The target is a Sel1 repeat family protein, with this sequence: MFLRLKARAGYWLARRLFHWSWFVRQPRGWRWLEGQFARMANLGDVDAQSFYGHILTFRGVGLGAREEGVRLLRLAALAGDGKAAYQVGVISLAGTPSKAPDPVEAARWWSMAAKAGHPLAELKLQQLRAGDSTQ

Our starting design is a 74-residue helical minibinder: SELTIKELLRKIAQAKSPEELKKYFEQYIAKIKRELGVSDDMIAKHRERHEKVKGGGREAKERFAATLYFMNHQ

Co-folded model of the target and the binder:
Amino acid sequence: MFLRLKARAGYWLARRLFHWSWFVRQPRGWRWLEGQFARMANLGDVDAQSFYGHILTFRGVGLGAREEGVRLLRLAALAGDGKAAYQVGVISLAGTPSKAPDPVEAARWWSMAAKAGHPLAELKLQQLRAGDSTQ
Amino acid sequence: SELTIKELLRKIAQAKSPEELKKYFEQYIAKIKRELGVSDDMIAKHRERHEKVKGGGREAKERFAATLYFMNHQ
Repeated sequence: MFLRLKARAGYWLARRLFHWSWFVRQPRGWRWLEGQFARMANLGDVDAQSFYGHILTFRGVGLGAREEGVRLLRLAALAGDGKAAYQVGVISLAGTPSKAPDPVEAARWWSMAAKAGHPLAELKLQQLRAGDSTQ
Repeated sequence: SELTIKELLRKIAQAKSPEELKKYFEQYIAKIKRELGVSDDMIAKHRERHEKVKGGGREAKERFAATLYFMNHQ
């Protein structure tokens, strides 16, 4: 219990410090922020999984960072996070070096995002169906 | 009568012409600055990180807008 409270407090502080450009540019500052994000995500916190997953897929550098981001986003999406579901759908449609574009998978993820209230999910589904109908 | 941030995201995603895209994208940026307190400096920093979407079309602007909102409104 107390370890989870400390992790939650650290994560909350890290989220605030993330918007402080000077702190984020410090190598030790960034390492500390990532540690807080990763720890909270690994404890199963859906918000942290969504947030850190987005960071890794958008800004990830090095071997496996982007794949770890997709892993976290999938976990958050399955737990009902619409932002993560939307992004996994985008990635599924675009494809990755290890996985070909998959419109069927993208539609499934966007359906989940729509149920969670994501503002673009229904539109993306409509665009996908319209493209499919005309081809 | 004024479109919400979410409605503007949808309008950007549905834009059918460069003129329509520019109109809603500019409204979106103005609204993000006004309602979320996002500074010109923060927008410029996000634009630098999204350098390759700068000259992109609707999908690029859609992605930039969605990312800007998510990273500044949680």

The target site is mostly helical. It runs from Arg15, Phe18, His19 and Ser21, across an aromatic patch of Phe51, His54, Phe58 and Tyr86, to the stretch from Gly117 to Gln127. All the structures and outcomes we discuss are model predictions, untested by experiment. We compare each mutant with the reference, the best design so far.

## Glu62 to Phe

We begin in binder helix 4 with Glu62 to Phe. The starting design has no reliable placement on the target, so we cannot assign contacts. The predicted verdict: binding worsens. The mutant cannot be placed either, leaving the loss unexplained.

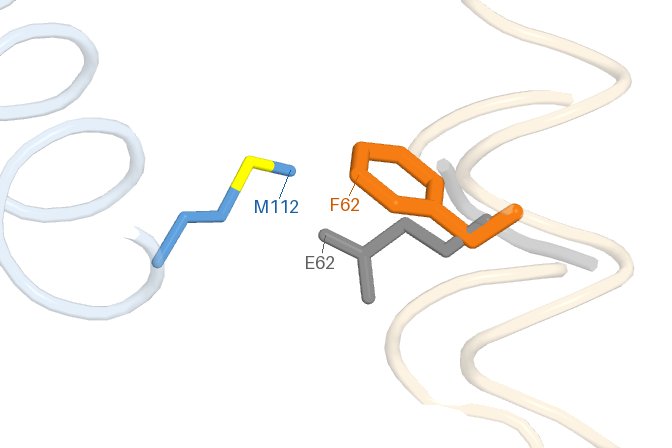
Glu62 to Phe near target Met112, with the old binder overlaid on the new pose; the old side chain is gray, the new one orange and the target blue. Dashes in these pictures mark polar contacts in a single prediction; some don't hold up in repeat predictions, and the text doesn't count them.

## Phe70 to Glu

On the same helix, again without known contacts, we change Phe70 to Glu. For this mutant, predicted affinity improves greatly. A defined pose appears, with Glu70 hydrogen bonding to target His54, Gln87 and His118 and resting against Lys83. These polar partners plausibly anchor the helix. This becomes the reference.

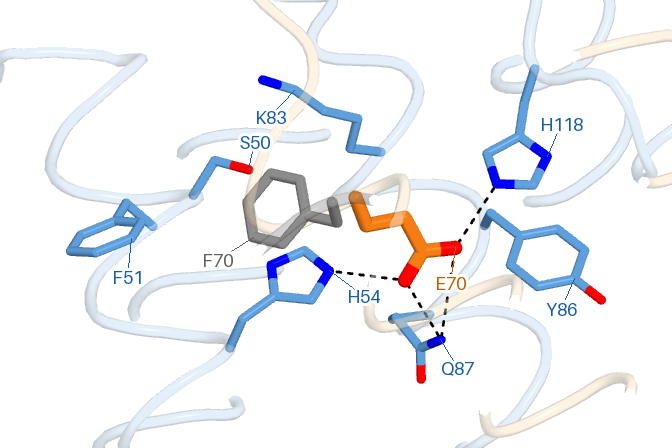
Phe70 to Glu among target His54, Lys83, Gln87 and His118.

## Thr67 to Lys

Next is Thr67 to Lys, at a helix 4 position that grazes target Phe58 and Gln87. Against the target, this form is predicted to perform far worse than the reference. The pose becomes uncertain, perhaps because a long, charged side chain fits poorly here.

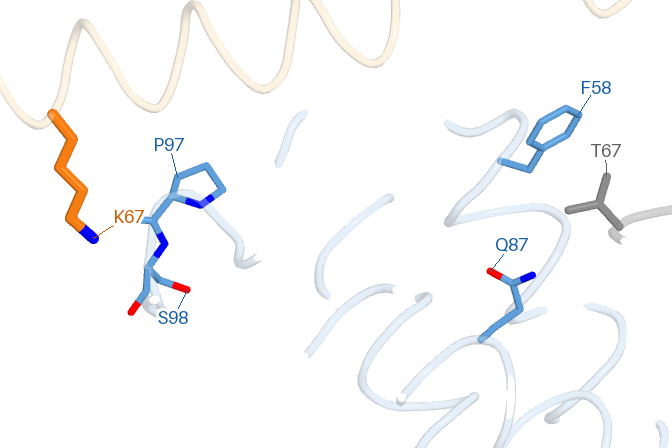
Thr67 to Lys, overlaid on the earlier pose, near target Phe58 and Gln87.

## Lys22 to Glu, Lys45 to Gln, Glu70 to Phe

Binder Lys22, in helix 2, has no lasting target contact; Lys45, in helix 3, leans on target Ser21; Glu70 holds its hydrogen bonds. Taken as a whole, the mutant is expected to bind far less tightly. Glu22 stays free, Gln45 only brushes the target, and Phe70 meets just target Lys83. Losing the Glu70 bonds may contribute, though the mutations come together.

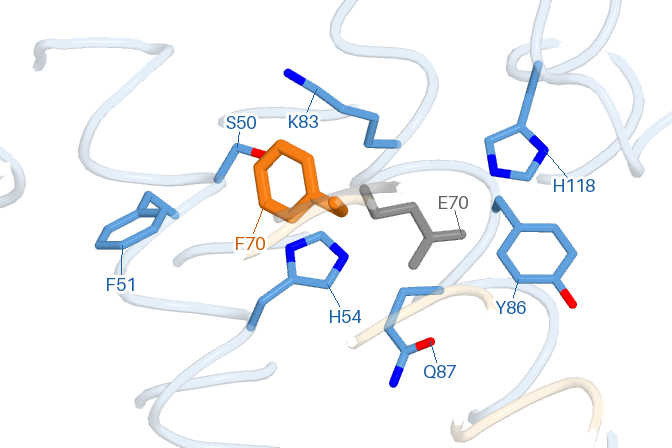
Glu70 to Phe beside target His54, Lys83 and Gln87.

## Lys22 to Glu, Arg49 to Gln, Glu70 to Phe

Two of those mutations return, now with Arg49 to Gln in helix 3. Binder Arg49 lies against target Arg59, positive beside positive. Introduced into the reference, the trio produces a predicted gain in binding.

The pose shifts. Gln49 has no lasting contact, Phe70 nestles against target Phe51, His54 and Lys83, and binder Glu62 hydrogen bonds to target Gln127. Relieving the repulsion may let the ring settle into the aromatic patch. We carry all three forward.

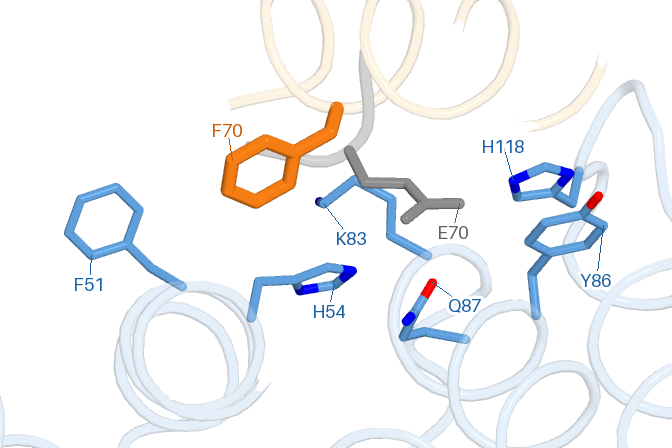
Glu70 to Phe among target Phe51, His54 and Lys83.

## Ala13 to Leu

In helix 1, Ala13 to Leu enlarges a residue that skims target Leu120 and Leu123. The computed outcome is a binder likely much looser than the reference. No dependable pose remains; despite the hydrophobic neighbors, there may be too little room.

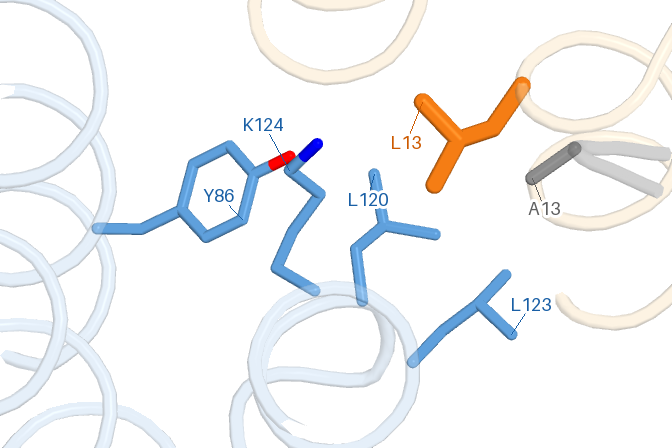
Ala13 to Leu near target Leu120 and Leu123.

## Tyr69 to Asn

Tyr69 to Asn removes a helix 4 ring lying against target Lys83, His118 and Pro119. The predicted verdict: binding worsens sharply. Asn69 hydrogen bonds to His118 and still touches Pro119, but the backbone of binder His73 loses its bond to target Lys83. A small polar group apparently cannot replace the ring's broad packing.

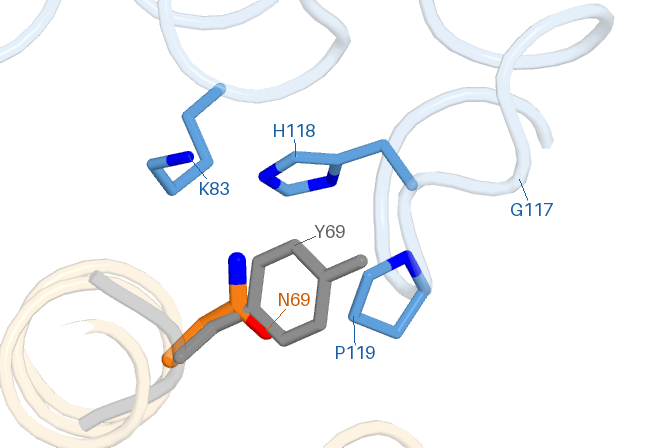
Tyr69 to Asn beside target Lys83, His118 and Pro119.

## Lys45 to Gln

Now we try Lys45 to Gln by itself. In this reference, the lysine hydrogen bonds to the backbone of target His19. For this mutant, modelled affinity improves, and we keep it.

Gln45 only grazes target Ser21, but binder Asp41 gains hydrogen bonds to that serine, and binder Met71 reaches target Phe18, so the benefit may be indirect. Notice that this design differs from our earlier Gln45 triple mutant only by Arg49 to Gln, isolating that mutation as an important contributor.

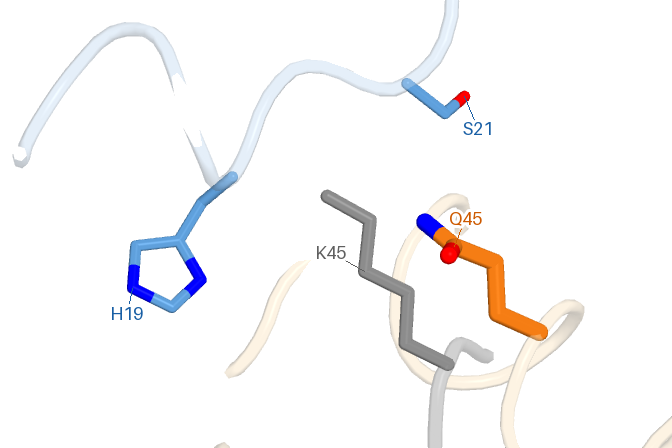
Lys45 to Gln near target His19 and Ser21.

## Lys6 to Met, Arg10 to Tyr, Met42 to Leu

From helix 1, Lys6 and Arg10 hydrogen bond to the target backbone at Gly117 and Pro119, respectively. Met42, in helix 3, rests on target His19. This form is predicted to perform worse than the reference. Met6 and Leu42 preserve packing, while Tyr10 makes only glancing contacts. Both backbone bonds disappear, which may explain the decline.

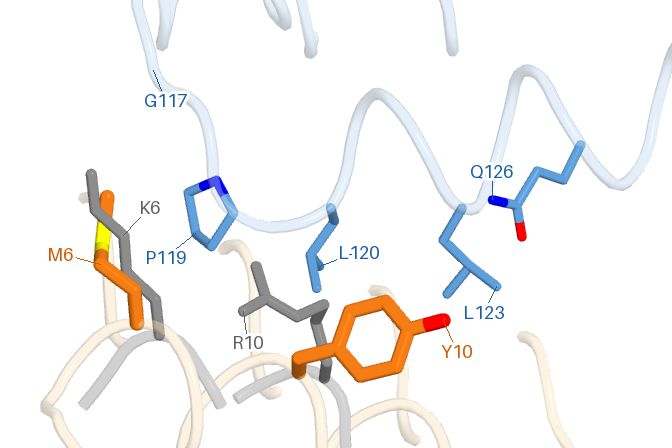
Arg10 to Tyr and Lys6 to Met near target Gly117, Pro119 and Leu123.

## Lys6 to Ser

Lys6 to Ser shortens the side chain that reaches target Gly117 and Pro119. Taken alone, this mutant may well bind as tightly as the reference, the model suggests. Ser6 loses the hydrogen bond and scarcely meets Pro119, so that bond seems dispensable. We retain Lys6.

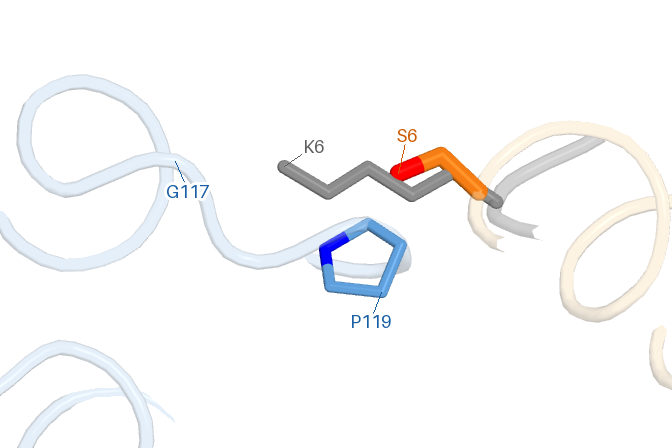
Lys6 to Ser beside target Gly117 and Pro119.

## Glu62 to Lys

Binder Glu62 now forms a salt bridge with target Lys124 and a hydrogen bond with Gln127. Introduced into the reference, Glu62 to Lys produces a large predicted loss in binding. The binder has no reliable placement, probably because attraction to Lys124 becomes repulsion.

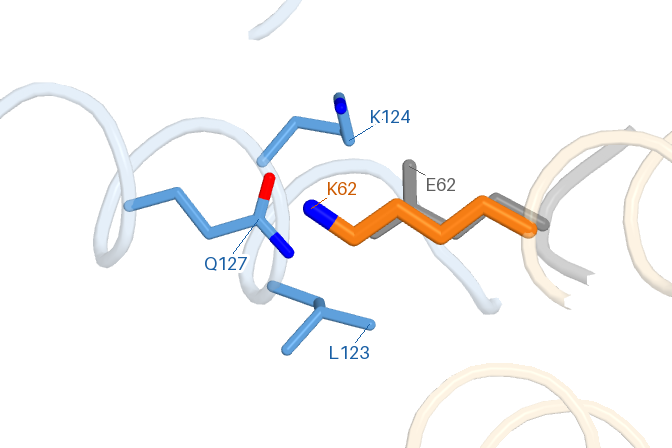
Glu62 to Lys, overlaid on the earlier pose, near target Lys124 and Gln127.

## Arg10 to Tyr, Glu62 to Leu, Ala66 to Gly

Binder Arg10 and Glu62 engage target Pro119 and Lys124, while Ala66, in helix 4, sits against target Tyr86. The computed outcome is likely a far looser binder.

Tyr10 keeps the backbone bond and Leu62 contacts target Val90 and Lys124, but the pose moves and binder Asp41 releases target Ser21. The missing salt bridge and glycine's tendency to weaken helices could both matter.

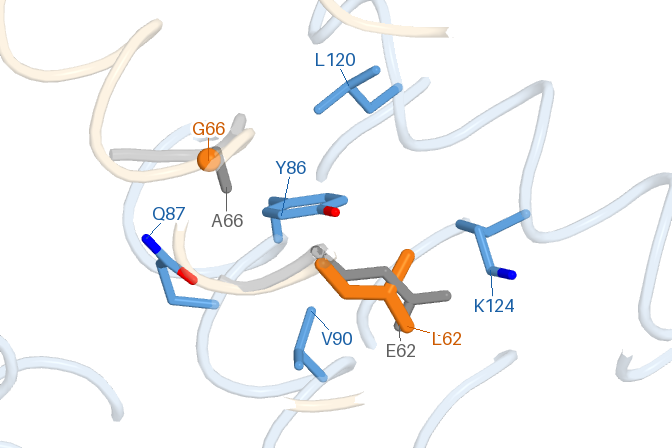
Glu62 to Leu and Ala66 to Gly near target Tyr86, Val90 and Lys124, with the old binder overlaid on the new pose.

## Lys6 to His, Asp41 to Arg, Tyr69 to Leu

Here we alter the binder's hydrogen bonding partners for target Gly117 and Ser21, plus the ring beside target His118. The predicted verdict: binding worsens greatly. His6 and Leu69 keep their packing partners, but the bonds to Gly117 and Ser21 vanish, and Arg41 merely brushes target His19. Since position 6 tolerates serine, suspicion falls more on the other two mutations.

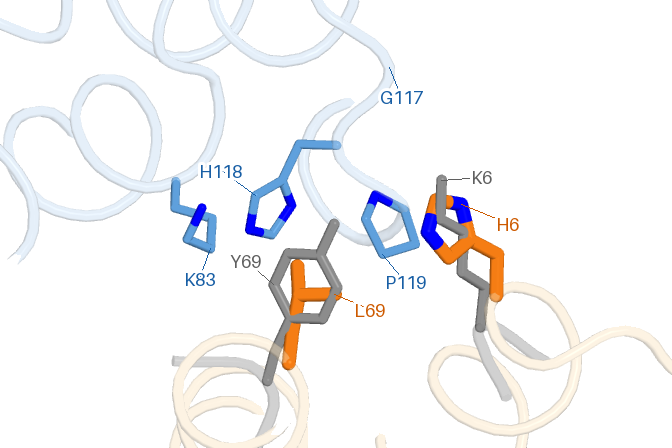
Tyr69 to Leu and Lys6 to His near target Lys83, Gly117, His118 and Pro119.

## Met71 to Tyr

Met71 to Tyr changes a helix 4 residue resting on target Phe18. For this mutant, predicted affinity holds steady. Tyrosine covers the same ring, suggesting that either side chain offers enough nonpolar surface. The reference stays.

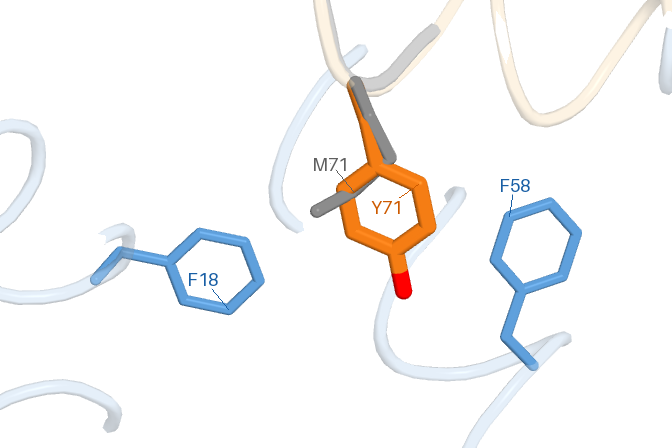
Met71 to Tyr near target Phe18 and Phe58.

## Arg58 to Lys, Glu62 to Gln, His73 to Asp

In helix 4, Arg58 touches target Gln127 and Glu62 pairs with target Lys124. In the binder's tail, the His73 backbone bonds to target Lys83. Against the target, this form is expected to perform worse.

Yet salt bridges appear, from Lys58 to target Asp132 and from Asp73 to target Arg15 and Lys83. They may be outweighed because Gln62 offers only hydrogen bonds and Asp73 approaches the negative target Asp47.

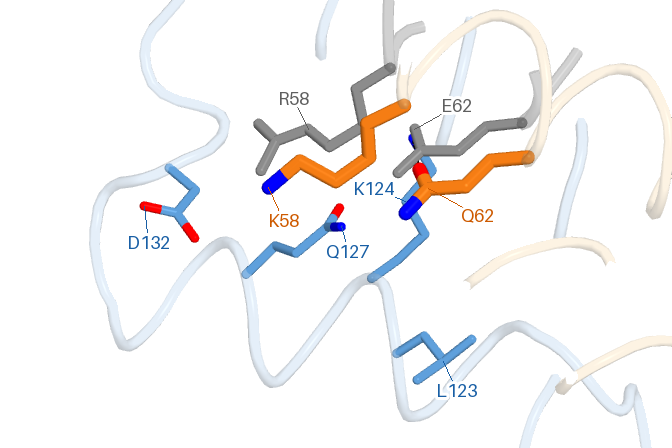
Glu62 to Gln and Arg58 to Lys near target Lys124, Gln127 and Asp132.

## Ala30 to Glu

Ala30 to Glu adds charge in helix 2, at a position without lasting target contact. Taken alone, it is predicted to leave binding about as tight as before. Glu30 also stays clear of the target, which probably explains why, and we do not adopt it.

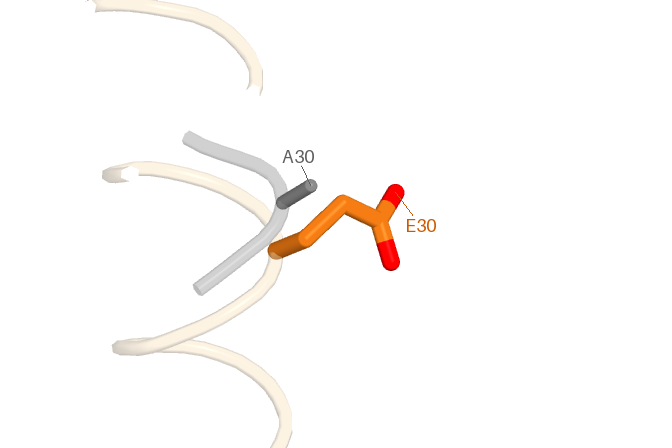
Ala30 to Glu, with no target residue close enough to draw.

## What the predictions favor

Our best design carries Lys22 to Glu, Lys45 to Gln and Arg49 to Gln, with Phe70 restored. It has a confidently modelled interface and is predicted to bind far better than the start.

Here is its sequence: SELTIKELLRKIAQAKSPEELEKYFEQYIAKIKRELGVSDDMIAQHREQHEKVKGGGREAKERFAATLYFMNHQ

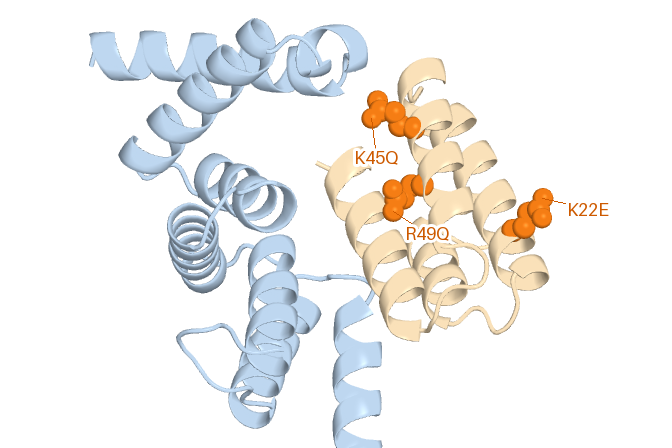
The final complex, with the target pale blue, the binder pale orange and side chains that differ from the start as orange spheres.

So what does this target want? The predictions favor an interface carried by binder helix 4: an acidic residue at 62 for target Lys124, a broad ring at 69 against target His118 and Pro119, and alanines at 65 and 66 against target Leu120 and Tyr86. Binder position 70 depends on context. Glutamate is favored while Arg49 is present, but with Gln49, phenylalanine fits against target Phe51, His54 and Phe58.

Around that helix, the predictions favor neutral glutamines at binder positions 45 and 49, with Asp41 bonding to target Ser21 and Arg10 to the backbone of target Pro119. Binder positions 6, 30 and 71 show some latitude, and Glu22 is never tested alone. The predictions argue against leucine at 13, lysine at 67, a small polar residue at 69, and positive charge facing target Arg59 or Lys124.